# Edits to a nanobody modelled against an Amycolatopsis S1 motif protein

The starting design was a 119-residue nanobody set against an S1 motif domain-containing protein from Amycolatopsis, possibly one domain of it. All structures and binding outcomes here came from computation, and none was measured. Numbering is sequential along each chain, not by an antibody scheme.

Target: MTNDAEWAAAKERFPIGSAVAAVVEQHLPFGMVVTLPGGLPALIDAISYRPGGEDVFDHSKWPATGESIEAVVADHRDRNRQIQLRVGPPVWEKTGSVRA

Starting design: EVQLVESGGGLVQPGGSLRLSCAASGFTVGDYDMSWVRQAPGKGLEWVSYINGDSGSTNYADSVKGRFTISRDNSKNTLYLQMNSLRAEDTASYYCARRPDLKNQTAVWGQGTLVTVSS

Modelled complex:
């Protein structure tokens, strides 16, 4: 658990839209727990895991535990002081555009 | 027991409107981020809309922005999706979902409600 000062620092270190390298810690039925640089845990929701712009429903094709993957900071969750990430382009962006 | 039940789907003509409902039990809707996702026949899941549990801020996929509105009524423990100016490409099964977080790592999905947009 982080306190308010640690949470504010985490948000500054990992701004929404920034690219990060994250290490996969655990597969869940509907997402992955990963570790950010510096040890902070984060979540990749299954519907935010779209490498190459394609949904991946087969969990055997998800990155392995211990694997480092490139992700983008999707949101800062103030209620529970958690960072959420995405892989691949968000569905709300126009075709041919990807934001970091 | 945690449950989500979608309703309000049906057959509608292009240009029409529908309102989907998602009744939640076993948890408080306002305590979680919530989303609508859809799956067109033979296609993968597509993120549609999202409401932040903390702020109540909303986001939409570009394909529905300006036409769809996500909302919640915490007194009824219910999430809504108002869909206007419907198009054939909106045909899909629509699911509401409680988004996982690091403490509550199980996502909760409803069984879906079918929306068919056809002339």
């Amino acid at each position: 658990m982080t306190n308010d000062a640690e949470w504010a620092a985490a948000k500054e270190r990992f701004p929404i839209g920034s690219a990060v390298a994250a290490v996969v810690e655990q597969h869940l039925p509907f997402g992955m727990v990963v570790t950010l640089p510096g040890g902070l845990p984060a979540l990749i929701d299954a519907i935010s895991y779209r490498p190459g712009g394609e949904d991946v429903f087969d969990h055997s094709k998800w990155p392995a535990t211990g694997e480092s993957i490139e992700a983008v900071v999707a949101d800062h969750r103030d209620r529970n002081r958690q960072i959420q990430l995405r892989v691949g382009p968000p569905v709300w962006e126009k075709t041919g555009s990807v934001r970091a | 027991e945690v449950q989500l039940v979608e309703s309000g789907g049906g057959l509608v003509q292009p240009g029409g409107s529908l309102r989907l409902s998602c009744a939640a039990s076993g948890f408080t809707v306002g305590d979680y981020d919530m989303s609508w996702v859809r799956q067109a026949p033979g296609k993968g899941l597509e993120w549609v809309s999202y409401i932040n549990g903390d702020s109540g801020s909303t986001n939409y996929a570009d394909s529905v922005k300006g036409r769809f509105t996500i909302s919640r009524d915490n007194s009824k423990n219910t999430l809504y999706l108002q869909m206007n100016s419907l198009r054939a490409e909106d045909t899909a099964s629509y699911y509401c979902a409680r988004r996982p977080d690091l403490k509550n790592q199980t996502a909760v999905w409803g069984q879906g409600t079918l929306v068919t947009v056809s002339s």

The nanobody's CDR1 and CDR2 faced the target's Arg77 and Arg79, forming salt bridges through Asp33 and Asp54. CDR3 lay across the target's strands, reaching from Leu28 and Phe30 to Asp45 and Gln82. Framework Trp47 rested on the target's Val91 and Trp92.

Mutant 1. Glycine in place of Asp54 (CDR2), with phenylalanine in place of Arg99 (CDR3), gave a poorer predicted binder. Asp54 had paired with the target's Arg79 and hydrogen-bonded to the backbone there, while Arg99 had paired with the target's Asp45. Neither replacement can form a salt bridge, a plausible cause, but the mutant had no reliable pose to inspect.

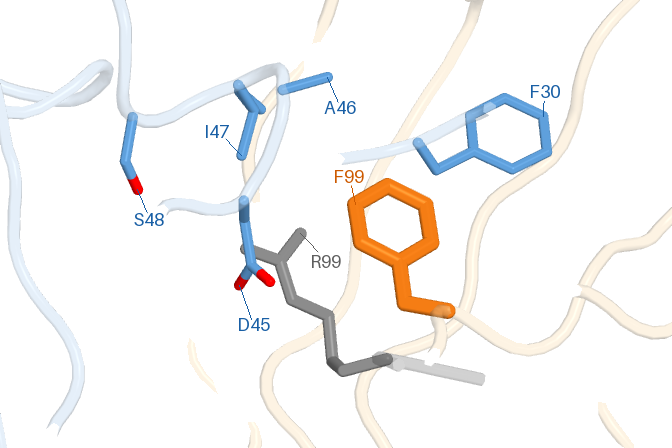
Phenylalanine in place of Arg99 near target Phe30, Asp45 and Ile47, with the old side chain gray, the new one orange and the target's residues blue. Throughout, dashed lines are the polar contacts of just the one model drawn; the text goes by what most predictions agree on, which may be fewer bonds.

Mutant 2. With lysine in place of Leu102 in CDR3, predicted affinity fell. The leucine had nestled against the target's Val33, Pro41, Ala42 and Gln82. The model could not place the mutant with confidence, and a charge probably suited this largely nonpolar patch badly.

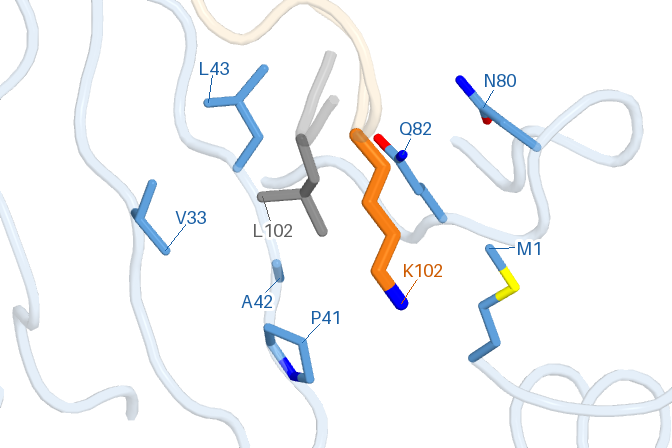
Lysine in place of Leu102, overlaid on the earlier pose, with target Val33, Pro41, Ala42 and Gln82.

Mutant 3. Asparagine in place of Asp54 and glutamate in place of CDR3's Pro100 were together predicted to be deleterious. No dependable pose emerged. The first edit removed the charge facing the target's Arg79, and the second put an acid where proline had touched the target's Asp45. Either could have been responsible.

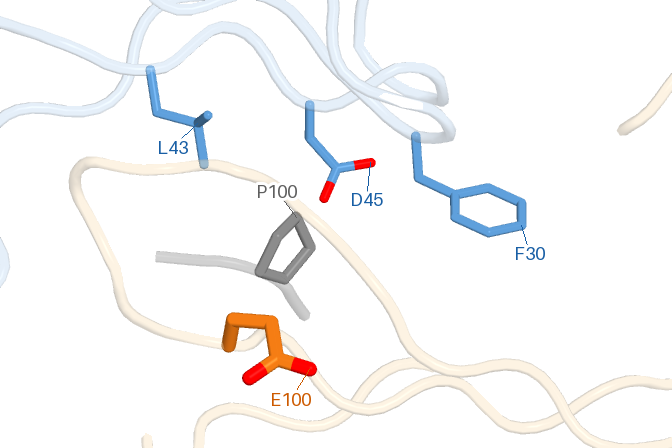
Glutamate in place of Pro100, overlaid on the earlier pose, with target Phe30, Leu43 and Asp45.

Mutant 4. Tyrosine in place of Asp101 in CDR3 lowered predicted affinity. The aspartate had hydrogen-bonded to the target's Asn80, in a loop that also carries Arg79. A bulky neutral ring may fit there less well than an acid, although the mutant's placement was uncertain.

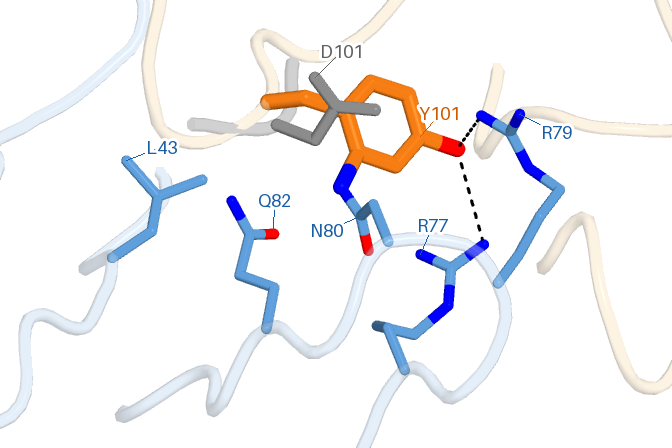
Tyrosine in place of Asp101, with target Arg77, Arg79 and Asn80.

Mutant 5. Phenylalanine in place of Tyr50 in CDR2 made a poorer predicted binder. The edit removed only the hydroxyl, and with it the side chain's means of hydrogen-bonding to the target's Arg77. That bond therefore seemed to matter, though no trustworthy pose was available to confirm it.

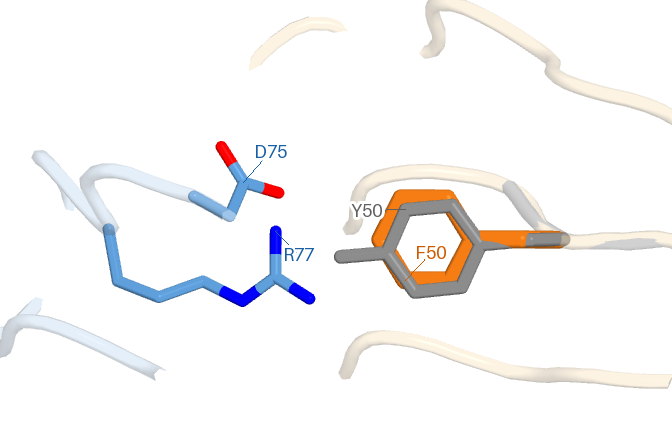
Phenylalanine in place of Tyr50, overlaid on the earlier pose, with target Asp75 and Arg77.

Mutant 6. Alanine in place of Pro100 was predicted to be deleterious. Proline had lain against the target's Asp45, and the mutant's pose was unresolved. Proline's ring also restricts the backbone, so alanine may have loosened CDR3 as well as offering less surface.

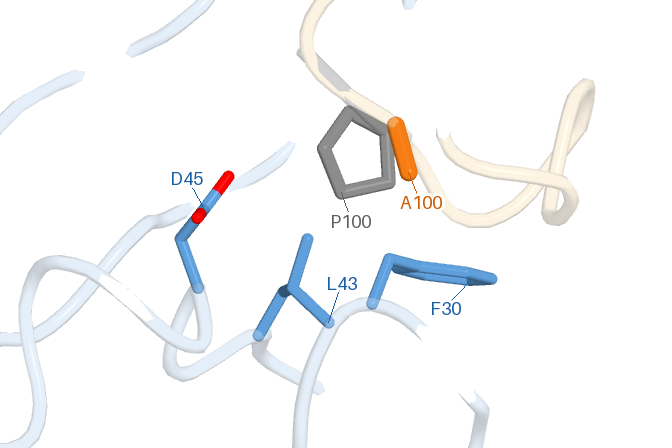
Alanine in place of Pro100, with target Phe30, Leu43 and Asp45.

Mutant 7. For glutamate in place of both Tyr50 and Asp101, predicted affinity dropped. These residues had hydrogen-bonded to the target's Arg77 and Asn80, respectively. Without a credible pose, the two effects could not be separated, and the starting design remained the best design so far.

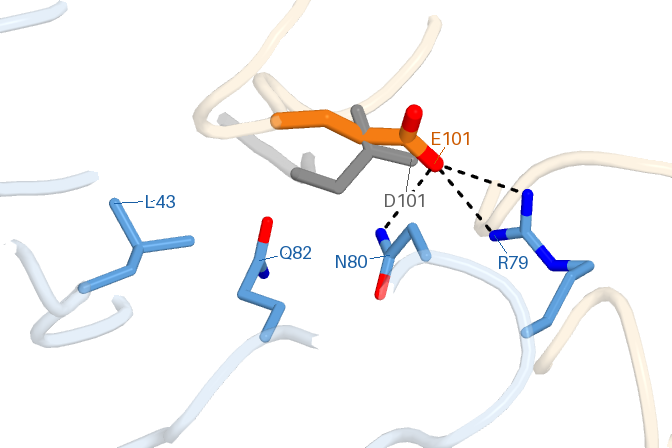
Glutamate in place of Asp101, with target Arg79, Asn80 and Gln82.

Mutant 8. Glutamate in place of Asp101, with threonine in place of CDR3's Gln105, gave a far better predicted binder. The longer acid kept the hydrogen bond to the target's Asn80 and added a salt bridge to Arg79, while threonine preserved the contact with target Leu28. The pose shifted, bringing the binder's Ala107 against the target's Pro29. Neither edit was isolated, but the result suggested that losing Tyr50 had been the problem in mutant 7. Both edits were carried forward.

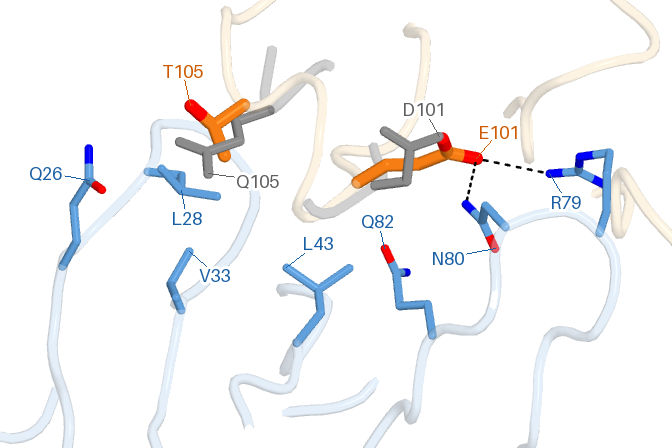
Glutamate in place of Asp101 and threonine in place of Gln105, with target Leu28, Arg79 and Asn80.

Mutant 9. Alanine in place of Asp54, leucine in place of Glu101 and arginine in place of Leu102 sent predicted affinity sharply down. Both acids had paired with the target's Arg79, and Leu102 had covered the patch around target Val33 and Leu43. The mutant found no convincing pose, plausibly because it lost those pairings while bringing a charge to a nonpolar surface.

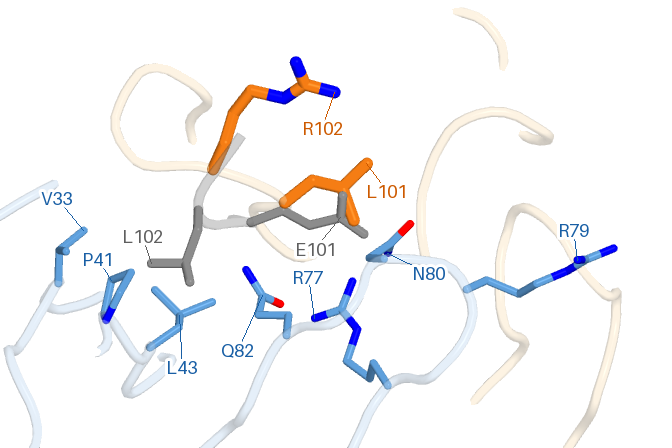
Arginine in place of Leu102 and leucine in place of Glu101, with target Val33, Leu43, Arg79 and Asn80.

Mutant 10. Aspartate in place of Tyr50, tryptophan in place of CDR2's Asn52 and serine in place of Glu101 were predicted to be strongly deleterious. Tyr50 had been resting on the target's Ile47 and Trp92 as well as bonding to Arg77, whereas Asn52 only grazed target Asp75 and Arg77. The pose was undetermined, but aspartate lacks the ring for that packing, and serine cannot replace Glu101's salt bridge.

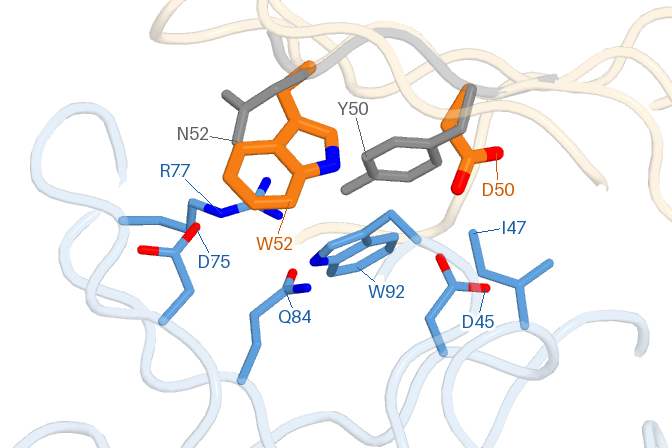
Aspartate in place of Tyr50 and tryptophan in place of Asn52, overlaid on the earlier pose, with target Ile47, Asp75, Arg77 and Trp92.

Mutant 11. With histidine in place of Arg99, isoleucine in place of Leu102 and aspartate in place of Ala107, all in CDR3, predicted affinity rose greatly. Arg99 had touched the target's Phe30, bonded to its backbone and formed a salt bridge with Asp45. Histidine instead hydrogen-bonded to Asp45 and packed against it, Phe30 and Ile47, so a compact polar ring may suit this mixed surface. Ile102 lost touch with target Val33, and Asp107 stayed on target Pro29. Framework Val37 gained contact with target Phe57, though the binder's Asp33 now lay near the like-charged Asp45. No single edit could be credited, and all three entered the best design so far.

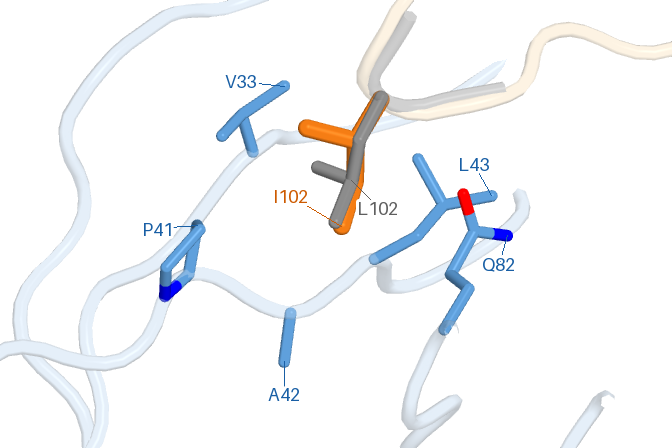
Isoleucine in place of Leu102, with target Val33, Pro41, Leu43 and Gln82.

Mutant 12. Arginine in place of CDR1's Tyr32, threonine in place of Asn52 and tyrosine in place of Asp107 produced a much poorer predicted binder. Arg32 and Thr52 only brushed the target's Arg79 and Arg77, respectively, and Tyr107 still lay on target Pro29. These local contacts explained little. Elsewhere, the binder's Trp47 and Asn59 both lost their hold on the target's Trp92, which may have contributed.

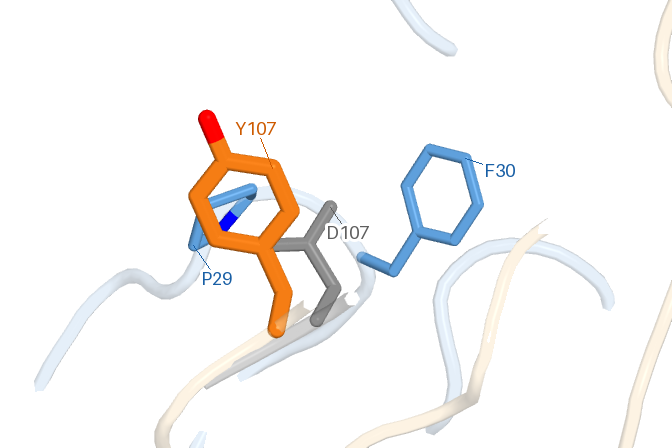
Tyrosine in place of Asp107, with target Pro29 and Phe30.

Mutant 13. Glutamine in place of Tyr32, tyrosine in place of Asp33 and tryptophan in place of Tyr50 were predicted to be highly deleterious. Gln32 scarcely reached the target's Arg79. Tyr33 gave up the salt bridge to target Arg77, and Trp50 kept contact with target Ile47 but lost Trp92 and the Arg77 hydrogen bond. Stripping Arg77 of these partners probably outweighed any relief from removing the acid near the target's Asp45.

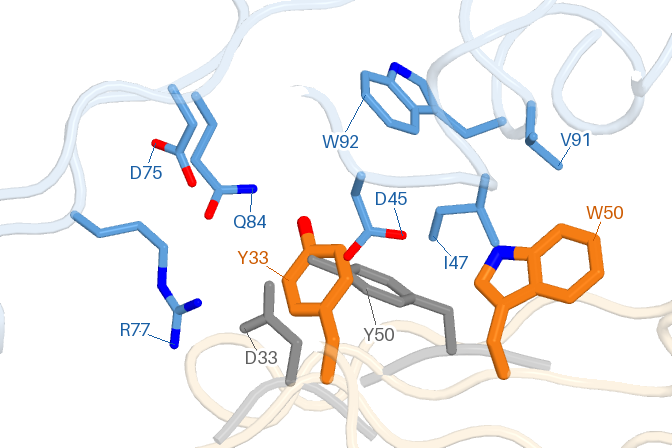
Tryptophan in place of Tyr50 and tyrosine in place of Asp33, with target Asp45, Ile47, Arg77 and Trp92.

Mutant 14. Predicted affinity fell steeply with leucine in place of Tyr50 and valine in place of Pro100. Leucine made only glancing contact with the target's Ile47 and none with Trp92 or Arg77. Proline had by now been lying on target Leu28 and Phe30, and valine exchanged Phe30 for Leu43. Both positions had already resisted single edits, so both may have contributed.

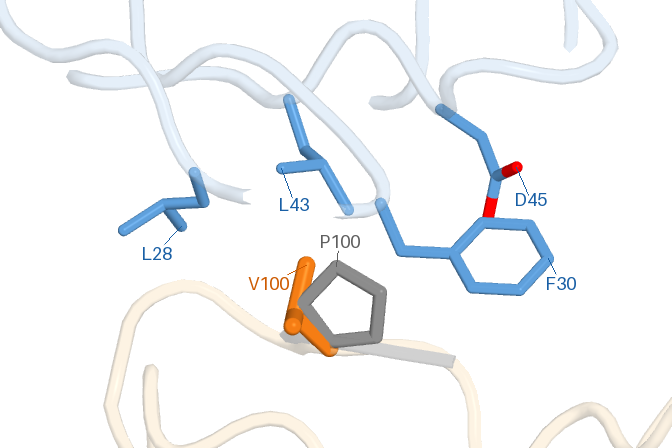
Valine in place of Pro100, with target Leu28, Phe30 and Leu43.

Mutant 15. Glutamine in place of His99, with glycine in place of Asp107, was a far poorer predicted binder. Glutamine hydrogen-bonded to the target's Gln84 but abandoned Phe30, Asp45 and Ile47, and glycine left target Pro29. The binder's Asp54 also came near the target's Asp75, a like charge. The new hydrogen bond seemed a poor exchange for the lost packing.

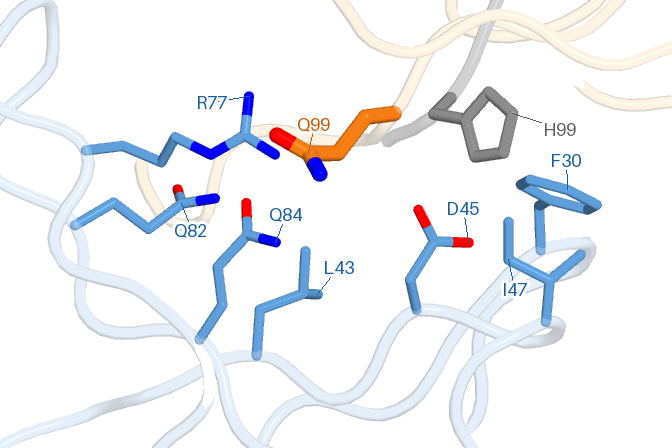
Glutamine in place of His99, with target Phe30, Asp45, Ile47 and Gln84.

Mutant 16. Asparagine in place of CDR1's Gly30, methionine in place of Tyr50 and glycine in place of Asp107 cut predicted affinity heavily. The binder's position 30 had little contact before or after. Methionine only skimmed the target's Ile47 and Trp92 and made no bond to Arg77, while Gly107 hardly met target Pro29. The missing tyrosine was again a likely cause, though not an isolated one.

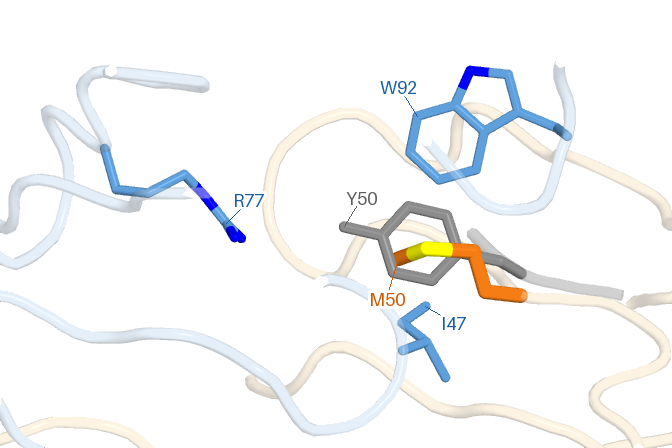
Methionine in place of Tyr50, with target Ile47, Arg77 and Trp92.

Mutant 17. Leucine in place of Ile102, a return to the starting residue, was predicted to be beneficial. It regained the target's Val33 while keeping Pro41, Ala42, Leu43 and the backbone hydrogen bond to Gln82. Branching farther from the backbone apparently fitted this patch better. The binder's Asp107 also gained contact with target Phe30 as Trp109 lost it. The edit was kept, and it implied that mutant 11 had owed its gain to His99, Asp107 or both.

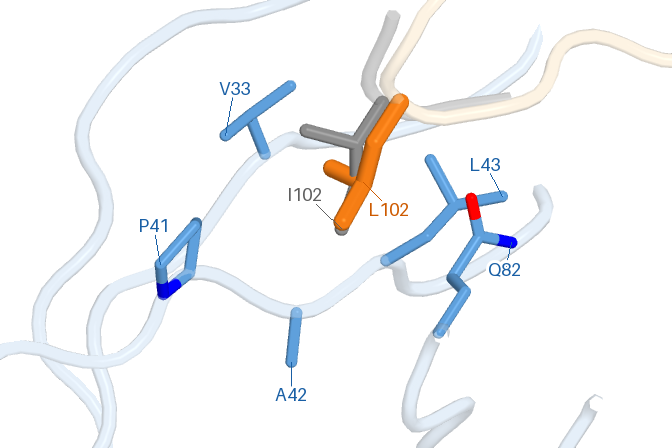
Leucine in place of Ile102, with target Val33, Pro41, Ala42 and Leu43.

Mutant 18. Glycine in place of Thr105 was predicted to be neutral. Contact with the target's Leu28 nearly vanished, but the binder's Pro100 gained target Leu43, Asp107 hydrogen-bonded to the backbone of target Phe30, and Trp109 returned to Phe30. These adjustments may have offset the loss. The best design so far kept its threonine.

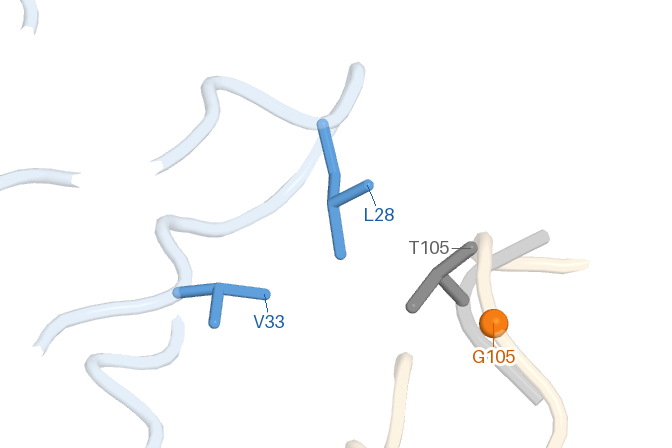
Glycine in place of Thr105, with target Leu28 and Val33.

Mutant 17 was the best design overall, a far better predicted binder than the start, with a confidently modelled interface. It differed from the start by His99, Glu101, Thr105 and Asp107.

Final design: EVQLVESGGGLVQPGGSLRLSCAASGFTVGDYDMSWVRQAPGKGLEWVSYINGDSGSTNYADSVKGRFTISRDNSKNTLYLQMNSLRAEDTASYYCARHPELKNTTDVWGQGTLVTVSS

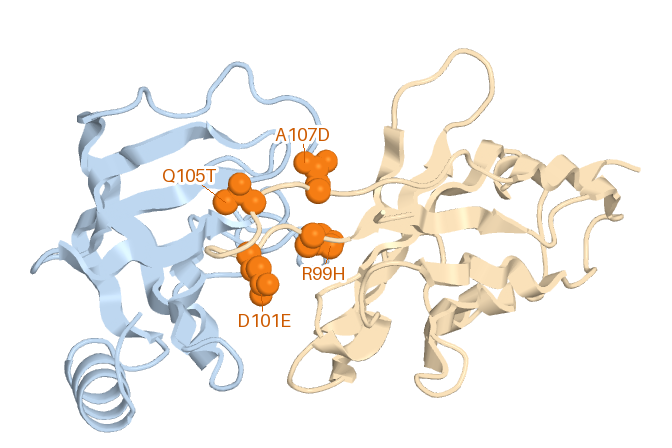
The final complex, with the target pale blue, the binder pale orange and the side chains that differ from the start as orange spheres.

Against this target, the predictions favored a nonpolar side chain at binder position 102 for the Val33 and Leu43 patch, with leucine ahead of isoleucine and lysine. They favored tyrosine at 50, whose ring met the target's Ile47 and Trp92 while its hydroxyl bonded to Arg77, and proline at 100, against target Leu28 and Phe30. Every mutant that replaced Tyr50 or Pro100 was a poorer predicted binder.

On evidence mostly from combined edits, the predictions also favored histidine at 99, beside the target's Asp45, and acids at 33, 54 and 101, facing the target's Arg77 to Asn80 stretch. Glu101 kept only its Asn80 hydrogen bond in the final model, so its salt bridge was not a constant feature. Asp107 belonged to the best designs without being tested alone, and position 105 tolerated glycine. The changes to avoid, by these predictions, were a positive charge at 102, loss of the acids facing the target's arginines, and loss of either the ring or the hydroxyl at 50.